User: The target is a Knr4/Smi1-like domain-containing protein: MNYSQVEQFIKENVEDDDFTGRISIEKINEIQESLNVKLPESYKWFLKNYGAGGIYGVDILGHGKVSPRVVTVTENYRNHYGLIDGIVVIEYVDEFSYCLDTNKMEGGECPVILWENQEDYGRTVADNFLYFFMEELEESKENWEEDEDWEDEE

The starting nanobody, numbered sequentially along its chain, is: QVQLVESGGSLVQPGGSLRLSCAASGRTSALRAMGWFRQAPGKEREFVAAIRLRGSSTNYADSAKGRFTLSRDNTKNTVYLQMNSLKPDDTAVYYCAARILFSAEYAEEIFTYWGQGTQVTVSS

Predicted starting complex, target first:
């Protein structure tokens, strides 16, 4: 999996306002300082190029047009839901969240985990953010197209 | 934690049909795929069929294509394996499996949760 494949997927499928837009290295450094973590290279690439958002109902936390929601959501989870230091919330999906486990950084990347509550440390769902992001986009597109096909059969 | 409970295994004659079911309970909302593996006596456990729980993509082993159909209920908590035209070679313990890992593969190593299995015996 490489960045060009993901960039091409996004280019072919993106609509206005799907992403909040590029952010500066300084803002990325501010995120890392606020959370006291080193972010994986692939998630920093996402922030630098897209800010926050997604396609087909995928909604990756990052830096909004005004505020860094990845920081505010992660801090809220640390303060109120028992999230341990080093874990960064990158997507909230109703009953659970996907997070970066920066405590397991290797070669500039870390796993993505599923986190539900204080009793679970989390289980790995992808080896790194880039693979997680591309797979989630592809699966969500397939799900989106299934719904459209359903409607067309009338 | 996710628990998987299989049912429907039985003794049938060659050419017969069976429907296996697998009910998932617990923290099921994060499951990405569910499916079936089987293990015949003295053999390694092998992939039979799986369905992606987001989208509707199914995948079948060559030995199952055309004879077995995998489906799920609307709640996505139960999957079914309809097995038709059964042969003695289909005799095995059938295991339900589920995963949370993002992957395009169906190797048993990537499946996180397993049922205890249900016996299917095809004998005249």
């Amino acid at each position: 999996m490489n960045y060009s494949q993901v960039e091409q997927f996004i280019k072919e499928n993106v609509e206005d306002d799907d992403f909040t837009g590029r952010i500066s290295i300084e803002k990325i450094n501010e995120i890392q300082e606020s959370l006291n973590v080193k972010l994986p290279e692939s998630y920093k690439w996402f922030l630098k190029n897209y800010g926050a958002g997604g396609i087909y109902g995928v909604d990756i936390l990052g830096h909004g047009k005004v505020s860094p929601r990845v920081v505010t959501v992660t801090e809220n989870y640390r303060n109120h839901y028992g999230l341990i230091d080093g874990i960064v919330v990158i997507e909230y999906v109703d009953e659970f969240s996907y997070c970066l486990d920066t405590n397991k950084m290797e070669g500039g990347e870390c796993p993505v985990i599923l986190w539900e509550n204080q009793e679970d440390y989390g289980r790995t769902v992808a080896d790194n953010f880039l693979y997680f992001f591309m797979e989630e986009l592809e699966e969500s597109k397939e799900n989106w197209e299934e719904d459209e096909d359903w409607e067309d059969e009338e | 934690q996710v628990q998987l409970v299989e049912s429907g295994g039985s003794l049938v004659q060659p050419g017969g049909s069976l429907r296996l079911s697998c009910a998932a309970s617990g923290r099921t909302s994060a499951l990405r795929a569910m499916g079936w593996f089987r293990q015949a006596p003295g053999k390694e456990r092998e992939f039979v069929a799986a369905i992606r729980l987001r989208g509707s993509s199914t995948n079948y082993a060559d030995s199952a294509k055309g004879r077995f159909t995998l489906s799920r209920d609307n709640t996505k908590n139960t999957v079914y394996l309809q097995m038709n035209s059964l042969k003695p070679d289909d005799t095995a313990v059938y295991y339900c499996a589920a995963r949370i890992l993002f992957s395009a593969e169906y190797a048993e190593e990537i499946f996180t949760y397993w049922g205890q299995g249900t016996q299917v015996t095809v004998s005249s």

All structures and binding effects here come from computational prediction, not measurement.

What does the binder substitution F102->Y do?

Reply: F102, in CDR3, rests against target Y98, V125, F132, E135 and E136, and its backbone hydrogen-bonds to that of V125. The substitution is predicted to be deleterious, and the mutant cannot be placed reliably on the target. Tyrosine adds only a hydroxyl, so this partly hydrophobic site may lack room or a partner for it.

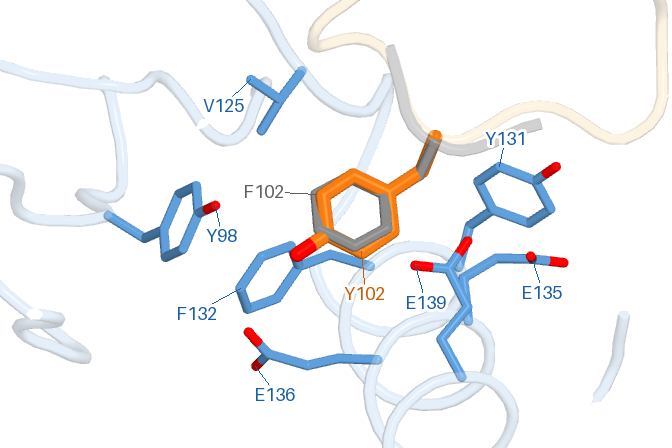
F102->Y near target Y98, V125 and F132, with the old side chain gray, the new one orange and target residues blue. Only one of the repeated predictions is pictured each time, with dashes for its possible hydrogen bonds; some don't hold up in repeat predictions, and the text doesn't count them.

User: What about R52->Q with S57->D, in CDR2?

Reply: Binder R52 forms a salt bridge with target E139, while S57 grazes target E142. Predicted affinity is lower, and the binding mode becomes uncertain. Removing a positive charge and adding a negative one probably both sit badly beside these glutamates, though their effects cannot be separated.

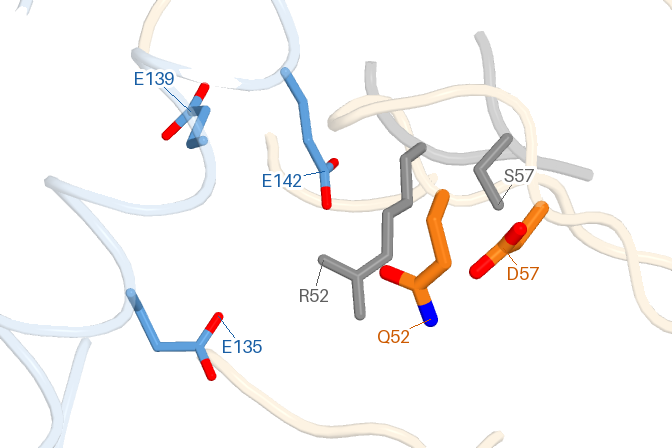
R52->Q and S57->D with target E135, E139 and E142.

User: And S29->G together with F102->L?

Reply: Binder S29, in CDR1, brushes target E95 and F96, and F102 occupies the site by target V125 and F132. The pair gives a large predicted gain and becomes the parent.

G29 only skims F96. L102 keeps the backbone hydrogen bond to V125 and packs against V125, F132 and E135. Elsewhere, binder R32 and R54 gain salt bridges to target E136, and the backbone of binder S56 hydrogen-bonds to target E142, although binder I100 leaves V125. The smaller leucine may let the loops settle against the acidic helix, but the glycine could also contribute.

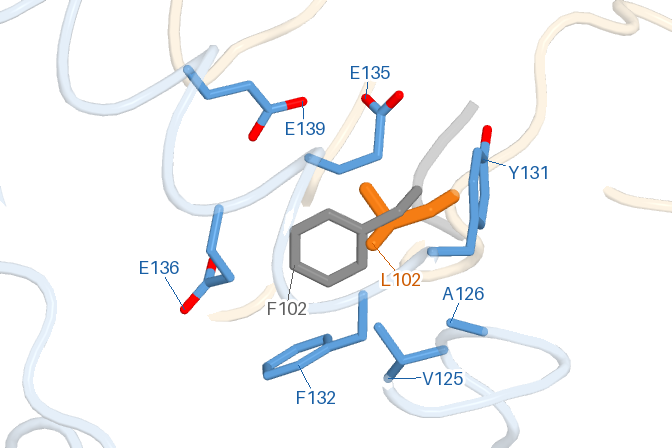
F102->L among target V125, Y131, F132, E135 and E136.

User: How does R32->E with L102->Y compare?

Reply: Binder R32, in CDR1, hydrogen-bonds to target Y98 and pairs with E136 and E139, while L102 sits against target V125, F132 and E135. This mutant scores far below the parent and has no dependable pose. Glutamate at 32 would face like charges, and tyrosine at 102 is already unfavorable alone in the starting design, so both plausibly hurt.

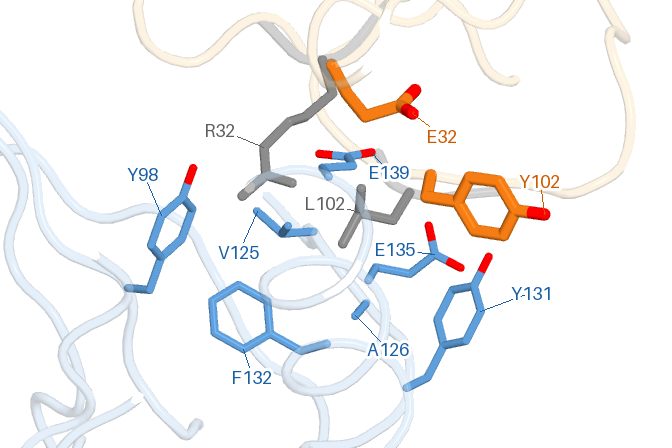
L102->Y and R32->E laid onto the parent's pose, near target Y98, V125, F132 and E139.

User: What happens with G29->A and G55->V?

Reply: Both binder glycines make only glancing contact, G29 with target F96 and G55, in CDR2, with target E139, E142 and N143. The predicted loss is large, and no convincing complex emerges. A branched valine may crowd the helix, or either loop may need a backbone shape that glycine adopts most easily.

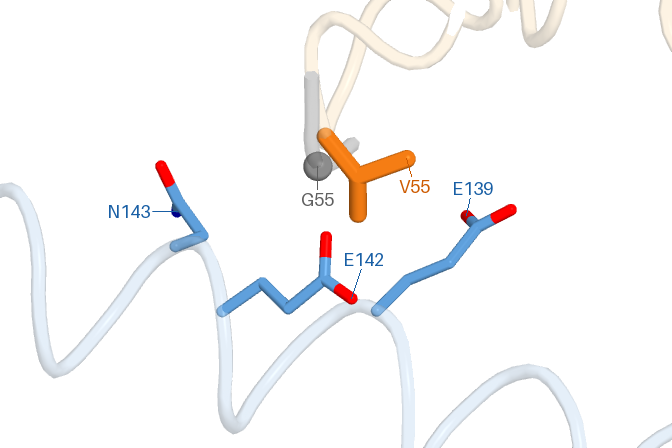
G55->V beside target E139, E142 and N143.

User: And G55->S alone?

Reply: Binder G55 lies just off the target helix bearing E139, E142 and N143. Serine there is predicted to be deleterious. It packs against E142, but neighboring binder S56 loses its backbone hydrogen bond to that glutamate. Even a small side chain seems to shift this turn, so the parent keeps its glycine.

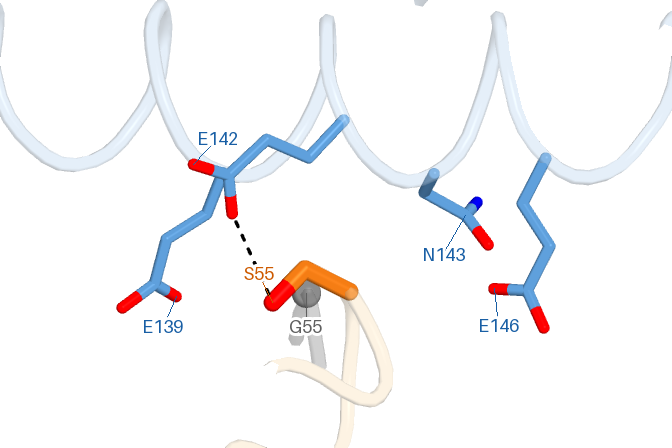
G55->S with target E139, E142, N143 and E146.

User: What do R32->V and L102->S do together?

Reply: Binder R32 engages target Y98, E136 and E139, and L102 covers target V125 and F132. Predicted affinity is much lower, with the nanobody's placement left unresolved. Valine cannot form salt bridges, and serine offers little to a hydrophobic patch. Either could explain the result.

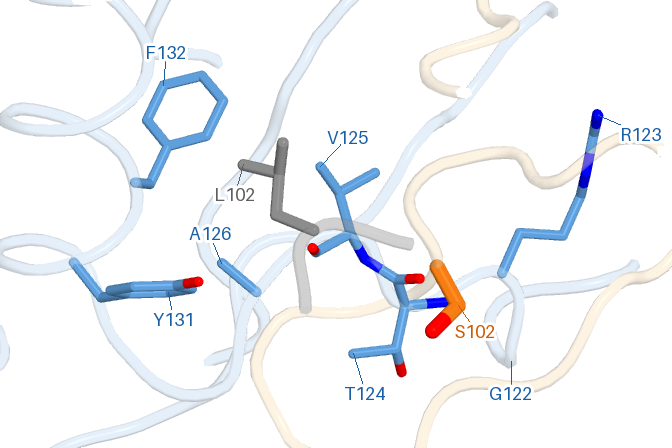
L102->S laid onto the parent's pose, near target V125, Y131 and F132.

User: What about G29->F with A30->G?

Reply: In CDR1, G29 skims target F96, while A30 packs against target F96 and L114. The mutant scores below the parent. F29 does pack against E95 and F96, but G30 only grazes F96, Y98 and L114, and binder I100 loses its contact with L114. The added ring apparently fails to make up for looser packing around position 30.

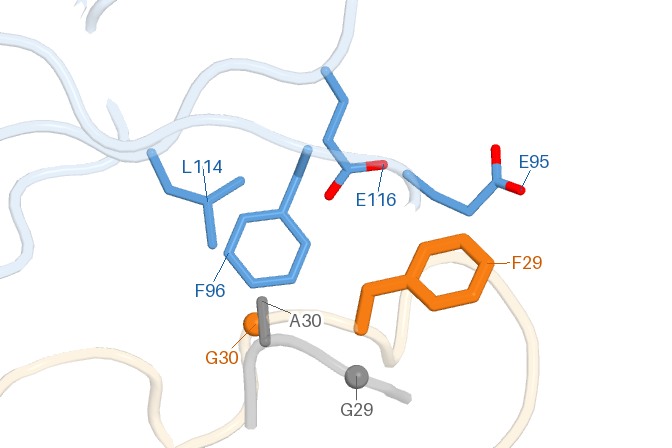
A30->G and G29->F near target E95, F96, L114 and E116.

User: How do S56->P and L101->V fare?

Reply: Binder S56 makes the backbone hydrogen bond to target E142, and L101, in CDR3, lies against target T124 and V125. Together the substitutions bring a predicted loss. P56 packs against target E146 without that hydrogen bond, and V101 hardly reaches T124 and V125. Proline's lack of a backbone NH and valine's shorter reach are both plausible causes.

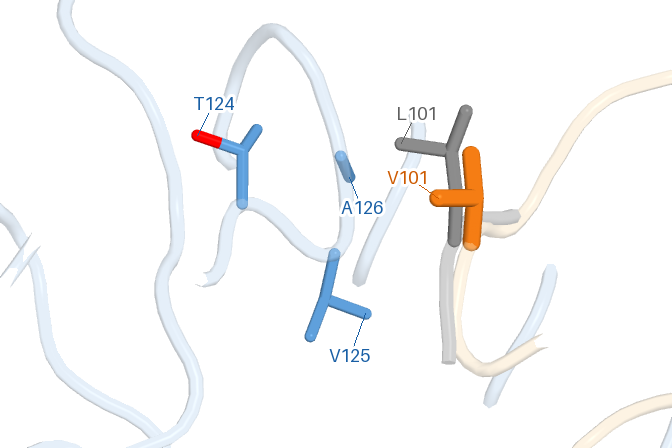
L101->V beside target T124, V125 and A126.

User: What does S57->R do by itself?

Reply: Binder S57 makes only faint contact with target E142. The change is predicted to be neutral, so the parent stays. R57 forms salt bridges with target E138 and E142 and packs against E142. Such pairs may be too exposed to repay the cost of desolvating and ordering a long side chain.

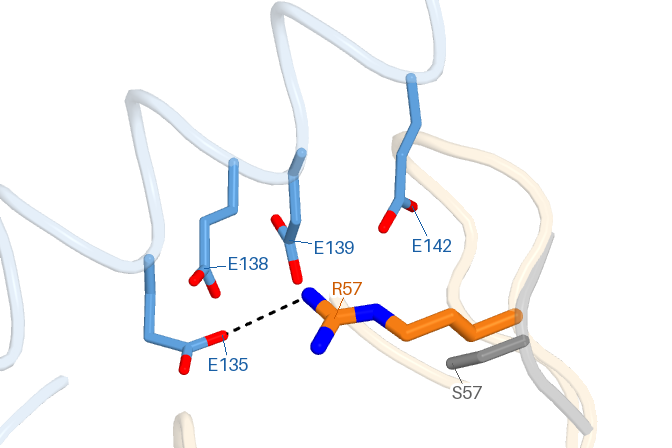
S57->R with target E135, E138, E139 and E142.

User: And A30->P with T112->E?

Reply: Binder A30 sits against target F96 and L114, whereas T112, in CDR3, has no consistent target contact in the parent. The pair is predicted to be beneficial, and this mutant is the new parent. P30 packs against the same residues, and E112 makes no lasting contact either. Proline may stiffen CDR1 while suiting the hydrophobic patch, but neither substitution is tested alone.

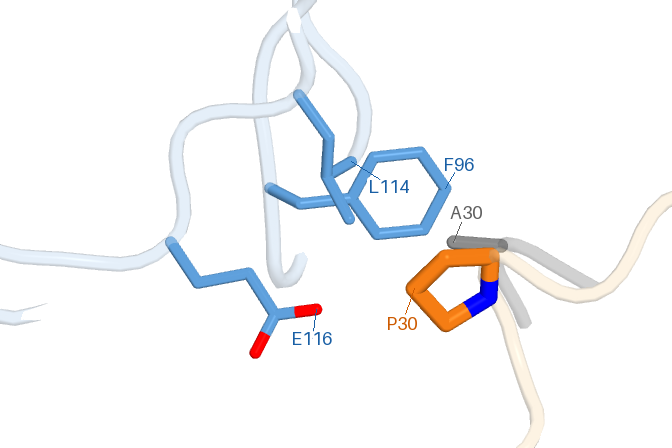
A30->P against target F96 and L114, with E116 nearby.

User: What is the effect of P30->R with G55->A?

Reply: Binder P30 rests on target F96 and L114, and G55 lies close to target E139, E142 and N143. This mutant falls far below the parent in predicted affinity. R30 forms a salt bridge with target E116, but gives up the hydrophobic packing and approaches the like charge of target R123. A55 packs against E139 and E142, while binder S56 loses its backbone hydrogen bond, as it does with serine at 55. Both substitutions probably contribute.

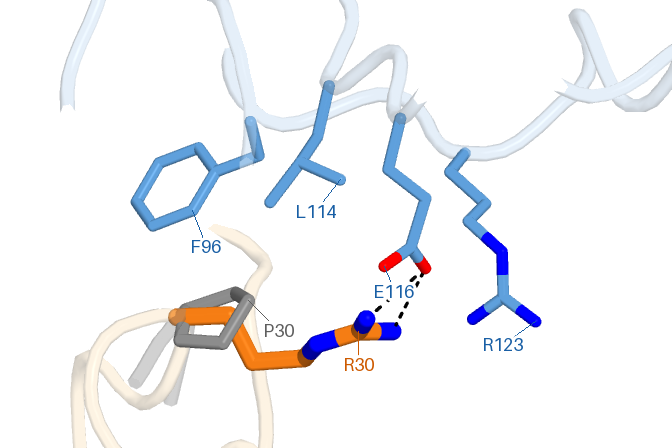
P30->R among target F96, L114, E116 and R123.

User: What about A107->P?

Reply: Binder A107, in CDR3, has no stable contact with the target. Predicted affinity is higher, and the proline is carried forward into the parent. P107 also stays clear of the target, so contacts do not explain the gain. It may help hold CDR3 in its bound shape.

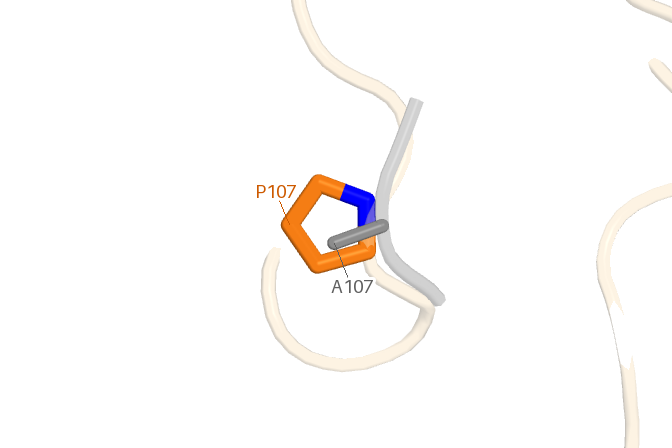
A107->P, with no target residue close enough to be drawn.

User: How does S56->T with L101->F compare?

Reply: In the present parent, binder S56 only brushes target E142 and E146, and L101 packs against target T124 and V125. The mutant scores about level with the parent, which is retained. T56 makes a backbone hydrogen bond to E142 and packs against E146, while F101 extends its packing to target A126. Position 101 seems to accept a larger hydrophobic group, though the two substitutions could be offsetting each other.

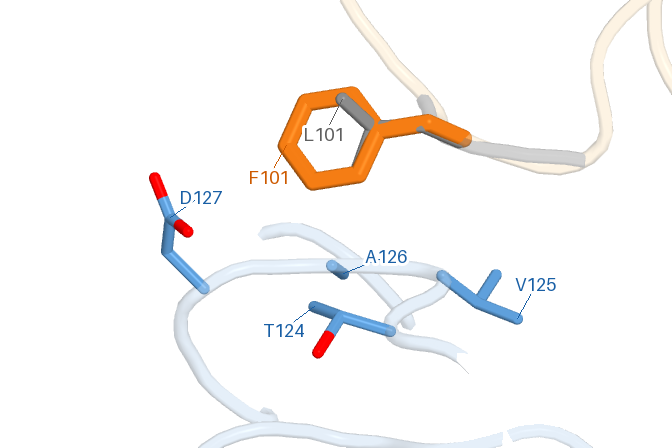
L101->F with target T124, V125, A126 and D127.

User: And G29->E with R52->Y?

Reply: Binder G29 lightly touches target F96, and R52 forms salt bridges with target E135 and E139. The pair is predicted to be strongly deleterious, leaving no trustworthy binding mode. Tyrosine cannot replace the arginine's charge, and E29 would add an acid near target E95. Both mutants that replace R52 lose ground, although each carries a second substitution.

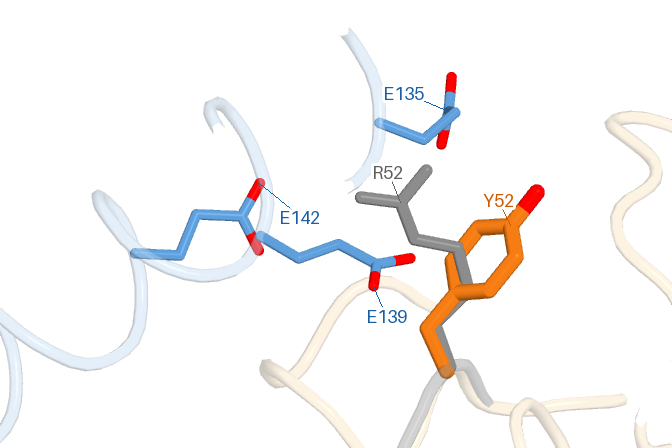
R52->Y laid onto the parent's pose, by target E135, E139 and E142.

User: What does Y113->R do?

Reply: Binder Y113, at the end of CDR3, hydrogen-bonds to target R123. The substitution causes a large predicted loss. R113 finds no steady partner on the target. The likely reasons are the missing hydrogen bond and repulsion from R123, and the tyrosine ring may also support the loop.

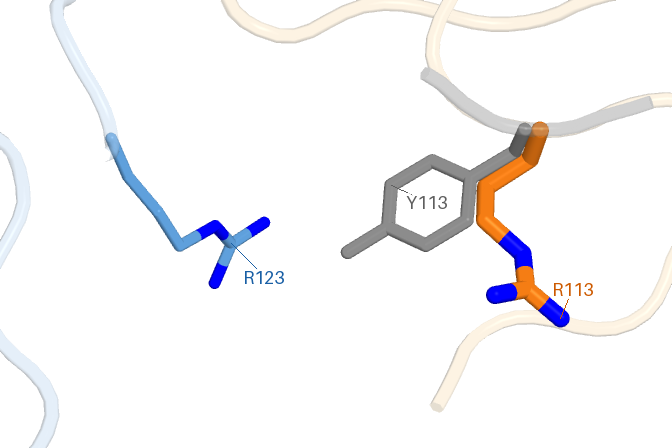
Y113->R and target R123.

User: What about P30->G with G55->S?

Reply: Binder P30 packs against target F96 and L114, while G55 just reaches target E139, E142 and N143. Predicted affinity is lower than the parent's. G30 retains only slight contact with F96 and L114, and S55 packs against E142 and hydrogen-bonds to it. Serine at 55 is unfavorable alone in an earlier parent, and glycine at 30 probably adds a cost in packing and rigidity.

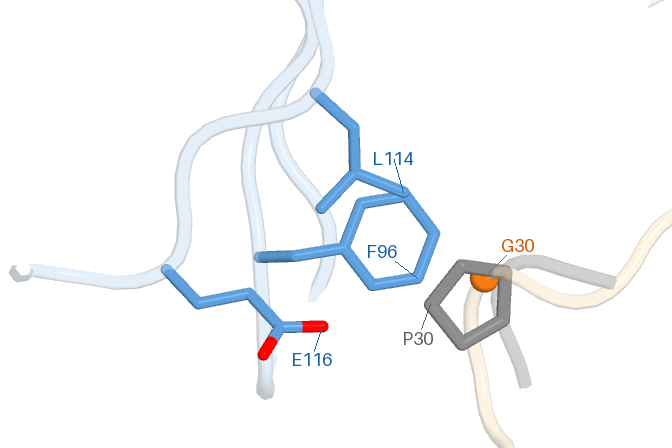
P30->G near target F96, L114 and E116.

User: Which design is best overall?

Reply: It is the parent carrying S29->G, A30->P, F102->L, A107->P and T112->E. It scores far above the starting nanobody, and its interface is predicted with confidence.

Its sequence is: QVQLVESGGSLVQPGGSLRLSCAASGRTGPLRAMGWFRQAPGKEREFVAAIRLRGSSTNYADSAKGRFTLSRDNTKNTVYLQMNSLKPDDTAVYYCAARILLSAEYPEEIFEYWGQGTQVTVSS

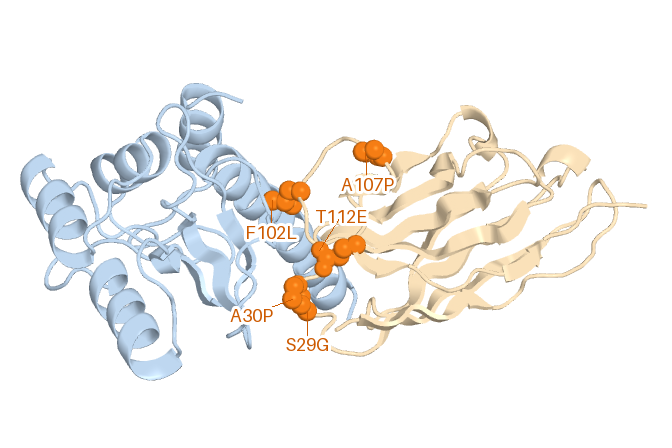
The final complex, with the target pale blue, the binder pale orange and side chains that differ from the start as orange spheres.

User: What does this target want from a binder?

Reply: The predictions favor positive charge facing the acidic helix. Binder R32 pairs with target E136 and E139, R52 with E135 and E139, and R54 with E136, while R32 and R54 also hydrogen-bond to target Y98. Elsewhere, binder R27 pairs with target E116. Extra charge does not automatically help, since arginine at 57 is neutral.

They also favor well-fitted hydrophobic side chains. Leucine at binder 102 packs against target V125, Y131, F132 and E135, with a backbone hydrogen bond to V125. Position 101 appears to suit leucine or phenylalanine against target T124 and V125. Binder I100 covers target L114 and R123, and a compact proline at 30 meets target F96 and L114. Tyrosine at binder 113 supplies a hydrogen bond to target R123, and proline at 107 helps without touching the target.

The predictions argue against tyrosine at binder 102, arginine at 113 and replacing glycine at 55. With less certainty, because the substitutions come in pairs, they also disfavor removing R32 or R52, placing acids opposite the glutamates, replacing G29, putting glycine or arginine at 30, proline at 56, valine at 101 or serine at 102.